# Fitting an antibody to the surface of PtsH

A leucine on a helix of PtsH, the bacterial phosphocarrier protein, sits where two heavy-chain loops of this antibody Fv meet. Every structure and outcome here reflects a computer's prediction of the interface, and none comes from an experiment.

The target: MTDYKILSRTTTIKNALGMHARPAAMIAKLALNATAAIWIGDGENRADASSIIDMLSLGCPKGYEVTLEAENEADMPILDSIKDIIDKGFGENLDG

The starting Fv: VH: QITLKESGPTLVKPTQTLTLTCTVSGFSLTGYVVHWIRQPPGKALEWLGVIYIGGRTKYNAAFMSRLTITKDNSKNQVVLTMNNMDPVDTATYYCARLEIDLLALDYWGQGTLVTVSS VL: DIQMTQSPSSLSASVGDRVTITCKASQDISAYLAWYQQKPGKAPKLLIYDASTRFTGVPDRFSGSGYGTDFTFTISSLQPEDIATYFCQQYISLPLTFGQGTKLEIK

Structure prediction before any mutation:
């Protein structure tokens, strides 16, 4: 693995309420398994995925594209797990 | 029976390095997060740092240049190293586990008092 | 950092009394607040998490409530074995921060 590779996944916020406390906690629980930092960003700012308050400050509403980034290839399965719960709308209502 | 036990020196001279070992039993470090927390005499508890399941660490900014937390899953040990000790670092040091589903510190060690005397 | 301000700092009550301790966060922590009991020379014990959920084995007389910044911990009928220091802790963000504690004594 070279130092030049950026390990990322892209998805879109699907649930009506967007990034509120419950989704942030679900992401944080997955990120606690990581060997290095996991980031979630909206293109302008990024939050540590292990920090509920940082993700709430990001404020991603429904329809926002988010980028998940790992700093270690070993954490790509965690990135995929986070993407999966985002893709499923955190199990929440998609329409409001 | 879930236990955590802190061990290491109880007396340290200023400028020396403190090494404390948290030995866990009744659970696997491959499934739980461990925090280090201290309590100076007569003061509130103060968070030092954390080591996550995968080995990622985070440290309190007030201490980050002096702290290292490591673990050995096979030995059931989490190790705190704190450089350049000062008398203000006199405290009872605890390790505590975080249960992922609770996100709360469900079990703590008994603590070990570390005195830093000049 | 999120400051946790706990009151009162000490409290004296009789067996059977209702005891109330409050904790205020310097910013919104949702429900990510825990309450602990600590007896001298002993490990802290988790009593309440998620502001209001009792941890396993905790007697019904212990309860918590609140959301956002203002939280309350209640012992509905004080027992002699409840003499301890009680403290709150937020866990929405790092650093984890703790209330300064309430020392509870029996009259």
């Amino acid at each position: 693995m070279t130092d030049y590779k950026i390990l990322s996944r892209t998805t879109t916020i699907k649930n009506a309420l967007g990034m509120h406390a419950r989704p942030a906690a679900m992401i944080a629980k997955l990120a606690l398994n990581a060997t290095a930092a996991i980031w979630i960003g909206d293109g302008e700012n990024r939050a540590d995925a292990s920090s509920i308050i940082d993700m709430l400050s990001l404020g991603c509403p429904k329809g926002y594209e988010v980028t998940l980034e790992a700093e270690n290839e070993a954490d790509m399965p965690i990135l995929d797990s986070i993407k999966d719960i985002i893709d499923k709308g955190f199990g929440e209502n998609l329409d409001g | 029976q879930i236990t955590l036990k802190e061990s290491g020196p109880t007396l340290v001279k200023p400028t020396q390095t403190l090494t404390l070992t948290c030995t866990v039993s009744g659970f696997s470090l491959t499934g739980y997060v461990v925090h280090w927390i201290r309590q100076p005499p007569g003061k509130a508890l103060e968070w030092l740092g954390v080591i996550y399941i995968g080995g990622r660490t985070k440290y309190n900014a007030a201490f980050m240049s002096r702290l290292t937390i490591t673990k050995d899953n096979s030995k059931n040990q989490v190790v705190l190293t704190m450089n350049n000790m000062d008398p203000v670092d006199t405290a009872t040091y605890y390790c505590a586990r975080l249960e992922i589903d609770l996100l709360a510190l469900d079990y703590w060690g008994q603590g070990t008092l570390v005195t830093v005397s000049s | 950092d999120i400051q946790m301000t706990q009151s009162p700092s000490s409290l004296s009550a009789s067996v059977g009394d209702r005891v109330t301790i409050t904790c205020k966060a310097s910013q919104d922590i949702s429900a990510y607040l825990a309450w602990y009991q600590q007896k001298p020379g002993k490990a802290p014990k988790l009593l309440i998490y998620d502001a209001s959920t009792r941890f396993t084995g905790v007697p019904d007389r212990f309860s918590g409530s609140g959301y956002g910044t203002d939280f309350t911990f209640t012992i509905s009928s004080l027992q002699p074995e409840d003499i301890a220091t009680y403290f709150c802790q937020q866990y929405i963000s790092l650093p984890l921060t703790f209330g300064q504690g309430t020392k509870l004594e029996i009259k």

Numbering runs sequentially along each chain, with antibody residues marked VH or VL. Initially, CDR-H2 follows target residues L32 to A37 and reaches D48 and S50. CDR-H3 covers target K29 and L32, while VL meets target I52 and I53. Each round alters the current lead, the best design so far.

## The heavy chain around target L32

Is a variant with L to Y at VH position 98 predicted to bind better than the start? No, it is expected to fall far short. This CDR-H3 leucine only grazes target L32, and the variant has no reliable placement, perhaps because tyrosine needs more room.

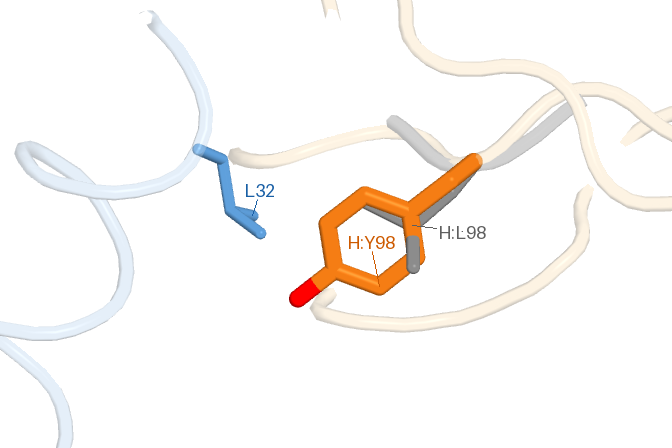
VH L to Y at position 98, overlaid on the earlier pose, with the old side chain gray, the new one orange and target L32 blue. In every panel, a dashed line is a polar contact in that particular model; the text goes by what most predictions agree on, which may be fewer bonds.

Is binding impaired by I to V at VH position 53 plus R to I at VH position 56? Not at all; predicted binding is greatly enhanced, and this becomes the current lead. Valine keeps the backbone hydrogen bond to target L32 and the packing against N33. Isoleucine rests on target A34, T35 and A36, giving up arginine's hydrogen bonds and its salt bridge to target D48, while VH G54 loses its bond to target N33. A nonpolar side chain may suit this alanine-rich loop, but neither swap can be credited alone.

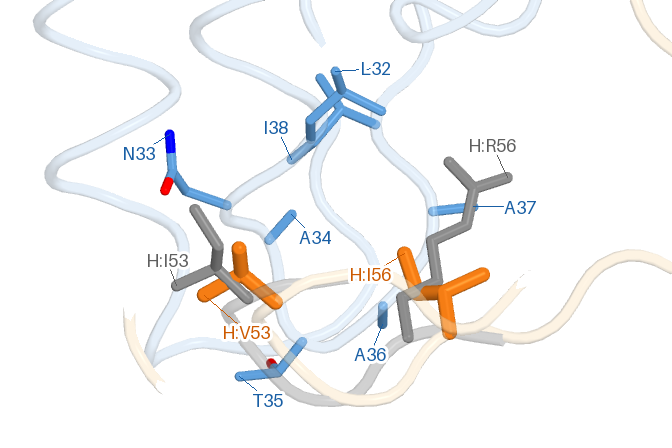
VH I to V at position 53 and R to I at position 56, beside target L32 through I38.

Would G to L at VH position 54 strengthen the grip? No, the predicted grip is much weaker. Glycine skims target L32 through T35, and with leucine no convincing complex forms. The CDR-H2 turn may need glycine's small size or flexibility.

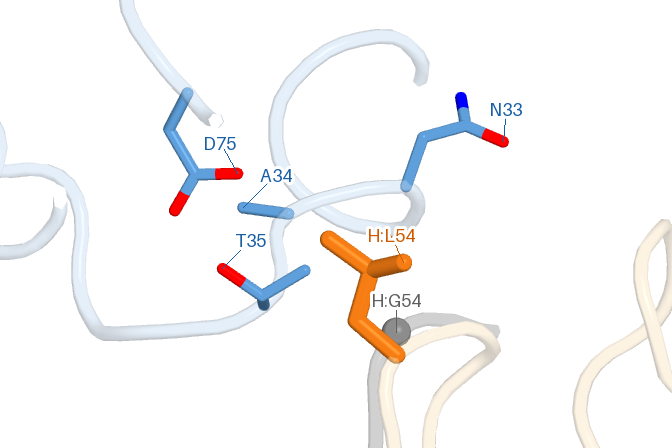
VH G to L at position 54, overlaid near target N33, A34, T35 and D75.

## Across the helices and their adjoining loops

Would a variant with Y to R at VH position 52 and Y to W at VL position 32 beat the current lead? Probably not; it is predicted to bind far worse. The VH tyrosine lies against target L32 and hydrogen-bonds to S50, while the VL tyrosine contacts target A21, A25 and I52. The variant's placement is uncertain, and either swap could be responsible.

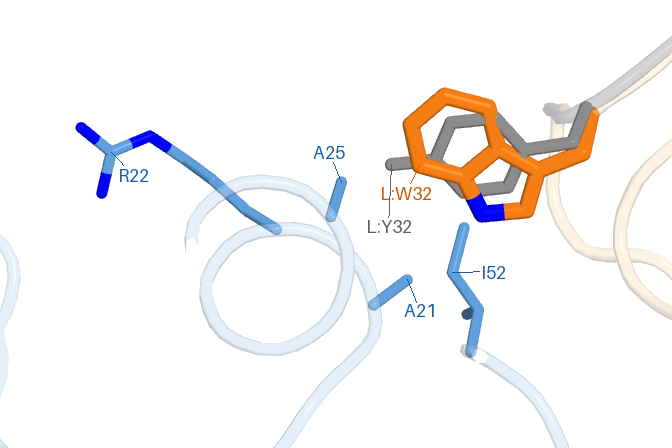
VL Y to W at position 32, with target A21, R22, A25 and I52.

Does binding suffer with G to D at VH position 55 and L to D at VH position 98? Yes, it is predicted to suffer badly. The original residues brush target A34 and L32, respectively. Putting charges beside these nonpolar groups may explain why no clear binding arrangement emerges.

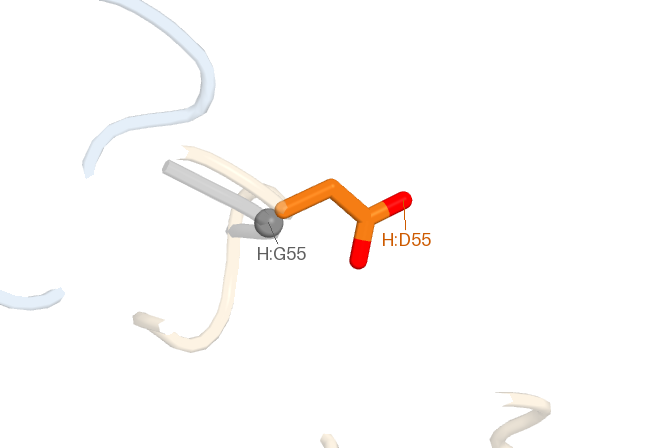
VH G to D at position 55, overlaid on the earlier pose, with no target residue close enough to draw.

Would V to M at VH position 33 and I to W at VH position 56 tighten the hold? No, the modelled hold loosens sharply. Valine lightly touches target L32, and isoleucine fits against target A34 through A36. Both replacements are larger, so crowding could be why the variant finds no dependable fit.

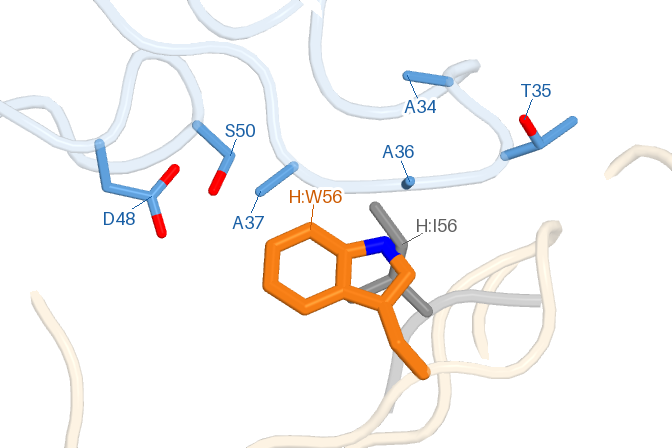
VH I to W at position 56, with target A34 through A37, D48 and S50.

If built, would a variant with L to H at VH position 103 outperform the current lead? Probably not; it is expected to trail far behind. Leucine lies against target A25 and K29, whereas the histidine variant cannot be placed reliably. A polar ring may be a poor partner for alanine and lysine's hydrocarbon stem.

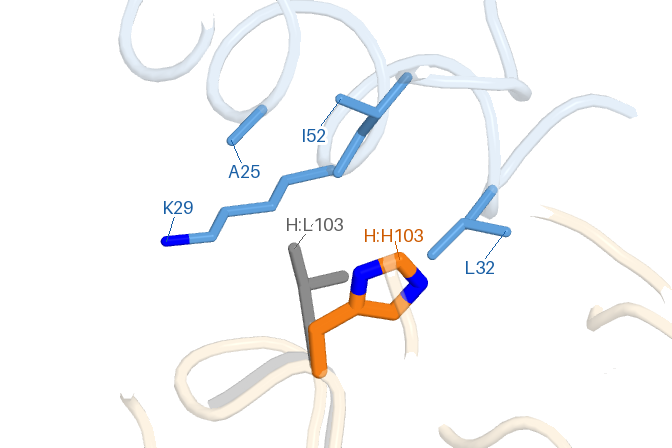
VH L to H at position 103, overlaid near target A25, K29, L32 and I52.

Is binding impaired by K to Y at VH position 58? Yes, severely, in the prediction. Lysine forms a salt bridge with target D48, which neutral tyrosine cannot replace. The complex becomes uncertain, suggesting that this charge pair helps anchor CDR-H2.

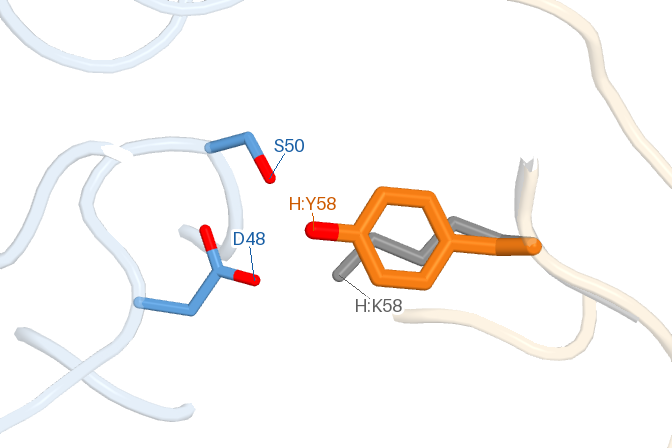
VH K to Y at position 58, overlaid near target D48 and S50.

## The light-chain patch and CDR-H2

Would A to V at VH position 104 and Y to F at VL position 32 strengthen the grip? Yes, predicted binding improves, and both swaps join the current lead. Phenylalanine trades tyrosine's hydrogen bond to the target A21 backbone for packing against that residue, and still covers target A25 and I52. Neither residue at VH position 104 makes steady target contact, and VH I56 stops packing against target A34. This round alone cannot separate the two swaps.

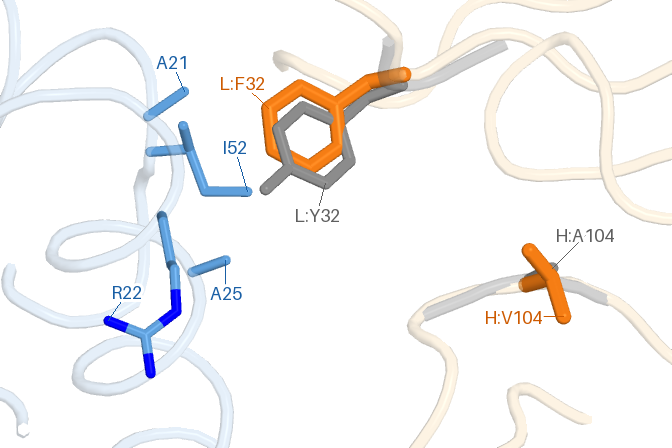
VL Y to F at position 32 and VH A to V at position 104, with target A21, R22, A25 and I52.

Is a design with V to S at VH position 53 and K to L at VH position 58 expected to bind better still? No, its predicted binding is far weaker. Valine packs against target N33 and bonds to L32 through its backbone, while lysine pairs with target D48. Losing nonpolar surface, charge or both may leave the variant without a settled fit.

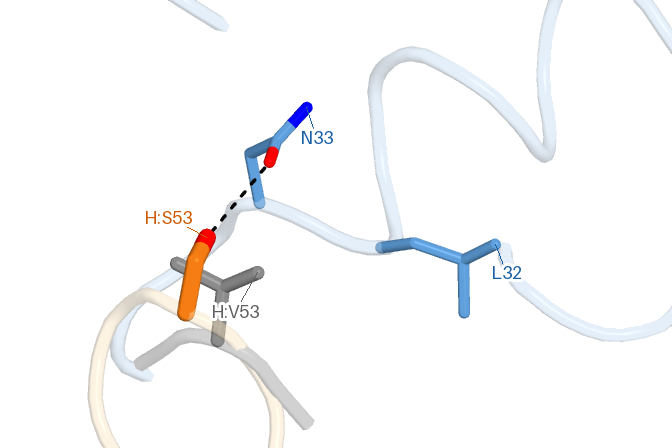
VH V to S at position 53, with target L32 and N33.

Is binding harmed by Q to W at VL position 27 and I to Y at VL position 92? Yes, a large loss is predicted. Glutamine just reaches target I53, while isoleucine nestles against target I52 and I53 and shares a backbone hydrogen bond with the latter. No trustworthy complex emerges, possibly because one or both rings are too bulky.

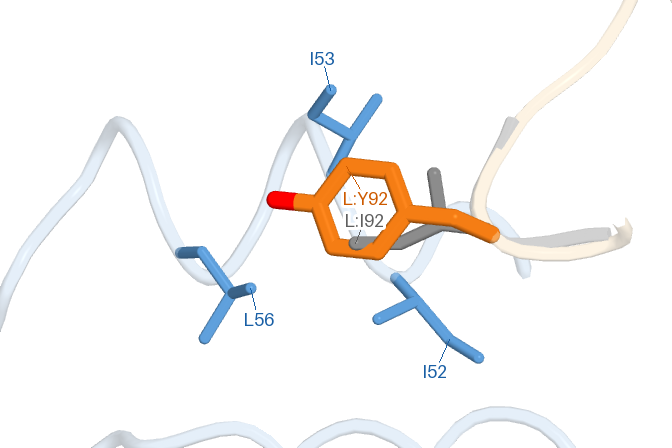
VL I to Y at position 92, overlaid near target I52, I53 and L56.

Would F to Y at VL position 32 firm up the grip? No, computed binding weakens greatly. Tyrosine regains its hydrogen bond to target A21 and packs against A21, A25 and I52, while VH I56 again meets target A34. The added contacts do not explain the drop, though burying a hydroxyl may cost more than its bond repays. Because VH V104 stays, this reversal isolates the preference for phenylalanine.

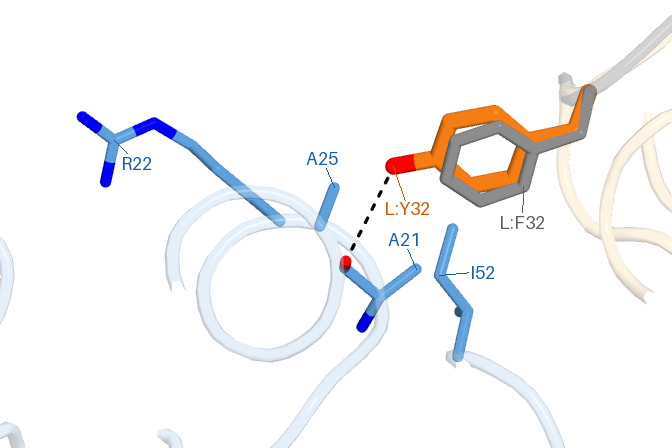
VL F to Y at position 32, with target A21, R22, A25 and I52.

If made, would a variant with V to T at VH position 53 and G to N at VH position 54 beat the current lead? Probably not; it is predicted to lose by a wide margin. Valine contacts target L32 and N33, and glycine lies lightly along target L32 through T35. The variant's position is unresolved, consistent with a need for glycine, although threonine could also contribute.

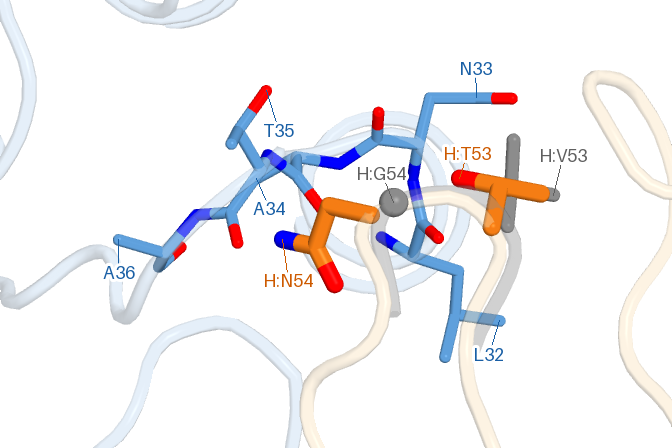
VH V to T at position 53 and G to N at position 54, overlaid near target L32 through A36.

Is binding impaired by S to Y at VL position 30? Yes, it is expected to fall steeply. Serine hardly reaches target A21, whereas tyrosine packs against target A21 and L56. However, VL I92 loses its backbone bond to target I53, so the ring may nudge the light chain out of place.

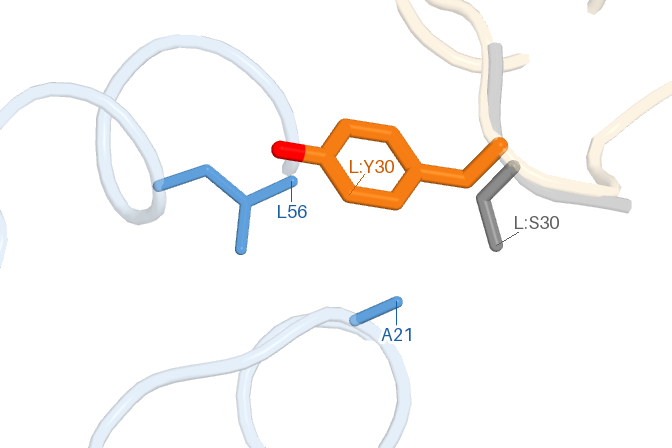
VL S to Y at position 30, with target A21 and L56.

## Target L32 and the loop beyond it

Would V to L at VH position 33 strengthen the hold? No, predicted binding stays roughly where it was, and the current lead keeps valine. Leucine turns a glancing touch on target L32 into real packing, but VH V53 loses its backbone bond to that residue. The two effects may cancel.

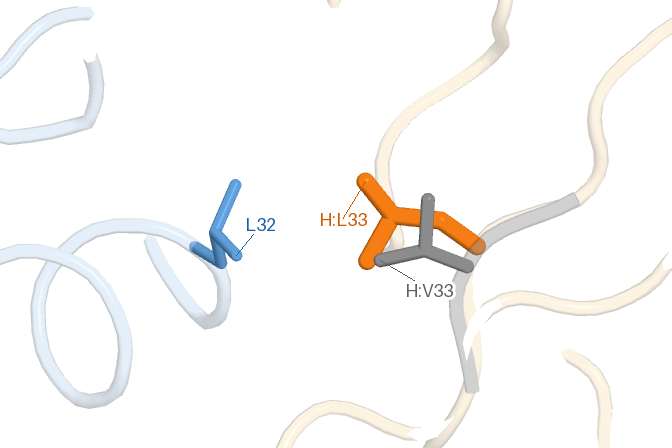
VH V to L at position 33, with target L32.

Would a variant with V to W at VH position 33 and L to F at VH position 98 overtake the current lead? Probably not; it is expected to do far worse. Both original residues graze target L32, and the variant has no credible placement. Two aromatic rings may overfill that space.

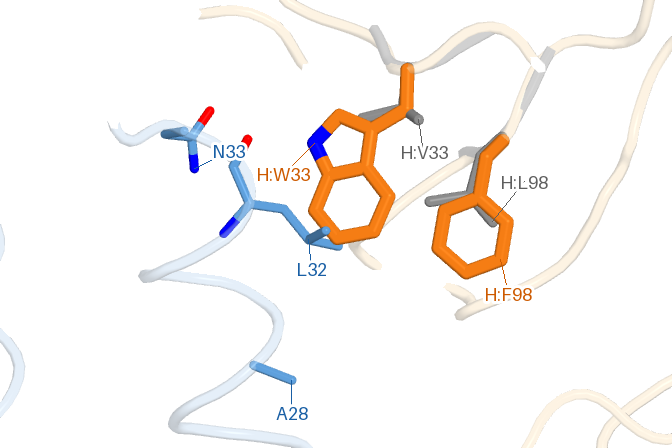
VH V to W at position 33 and L to F at position 98, overlaid near target A28, L32 and N33.

Does binding suffer with I to L at VH position 56? Not at all; it is predicted to improve, and the swap is kept. Isoleucine packs against target T35 and A36, and leucine adds packing and a backbone hydrogen bond with A34. The VH G54 backbone also gains bonds to target N33, A34 and T35. Moving the side chain's branch outward may let the two backbones settle together.

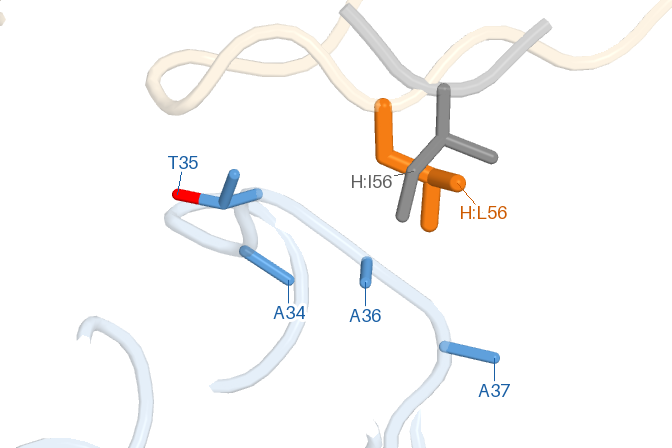
VH I to L at position 56, with target A34 through A37.

## The whole interface

This last variant is the best overall, with a confidently modelled interface and far better predicted binding than the start. It carries forward VH V53, L56 and V104, plus VL F32.

Its sequence: VH: QITLKESGPTLVKPTQTLTLTCTVSGFSLTGYVVHWIRQPPGKALEWLGVIYVGGLTKYNAAFMSRLTITKDNSKNQVVLTMNNMDPVDTATYYCARLEIDLLVLDYWGQGTLVTVSS VL: DIQMTQSPSSLSASVGDRVTITCKASQDISAFLAWYQQKPGKAPKLLIYDASTRFTGVPDRFSGSGYGTDFTFTISSLQPEDIATYFCQQYISLPLTFGQGTKLEIK

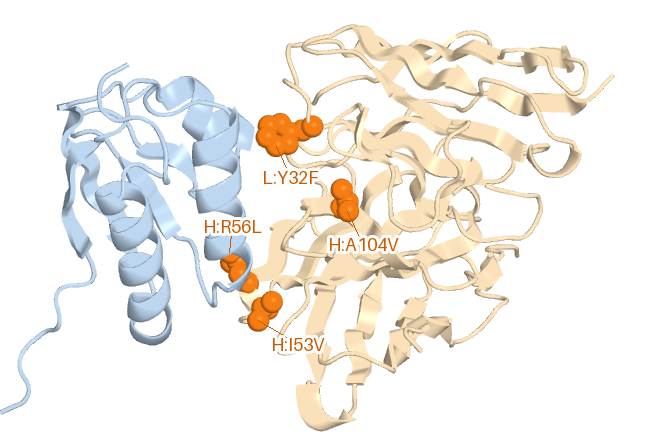
The final complex, with the target pale blue, the binder pale orange and side chains that differ from the start as orange spheres.

The predictions favor a CDR-H2 that lies backbone to backbone with target L32 through A34, with glycine at VH position 54 and leucine at 56. They also favor keeping the positive charge of VH K58 opposite target D48. VH Y52 and V53 complete this patch, though neither is tested alone.

Along the helices, the favored side chains are nonpolar: VH L103 against target A25 and K29, VL F32 against target A21, A25 and I52, and VL I92 against target I52 and I53. The predictions argue against a hydroxyl on the VL position 32 ring, histidine at VH position 103, and tyrosine at VH position 98 or VL position 30. Extra bulk brings no predicted gain where a backbone hydrogen bond is lost in exchange.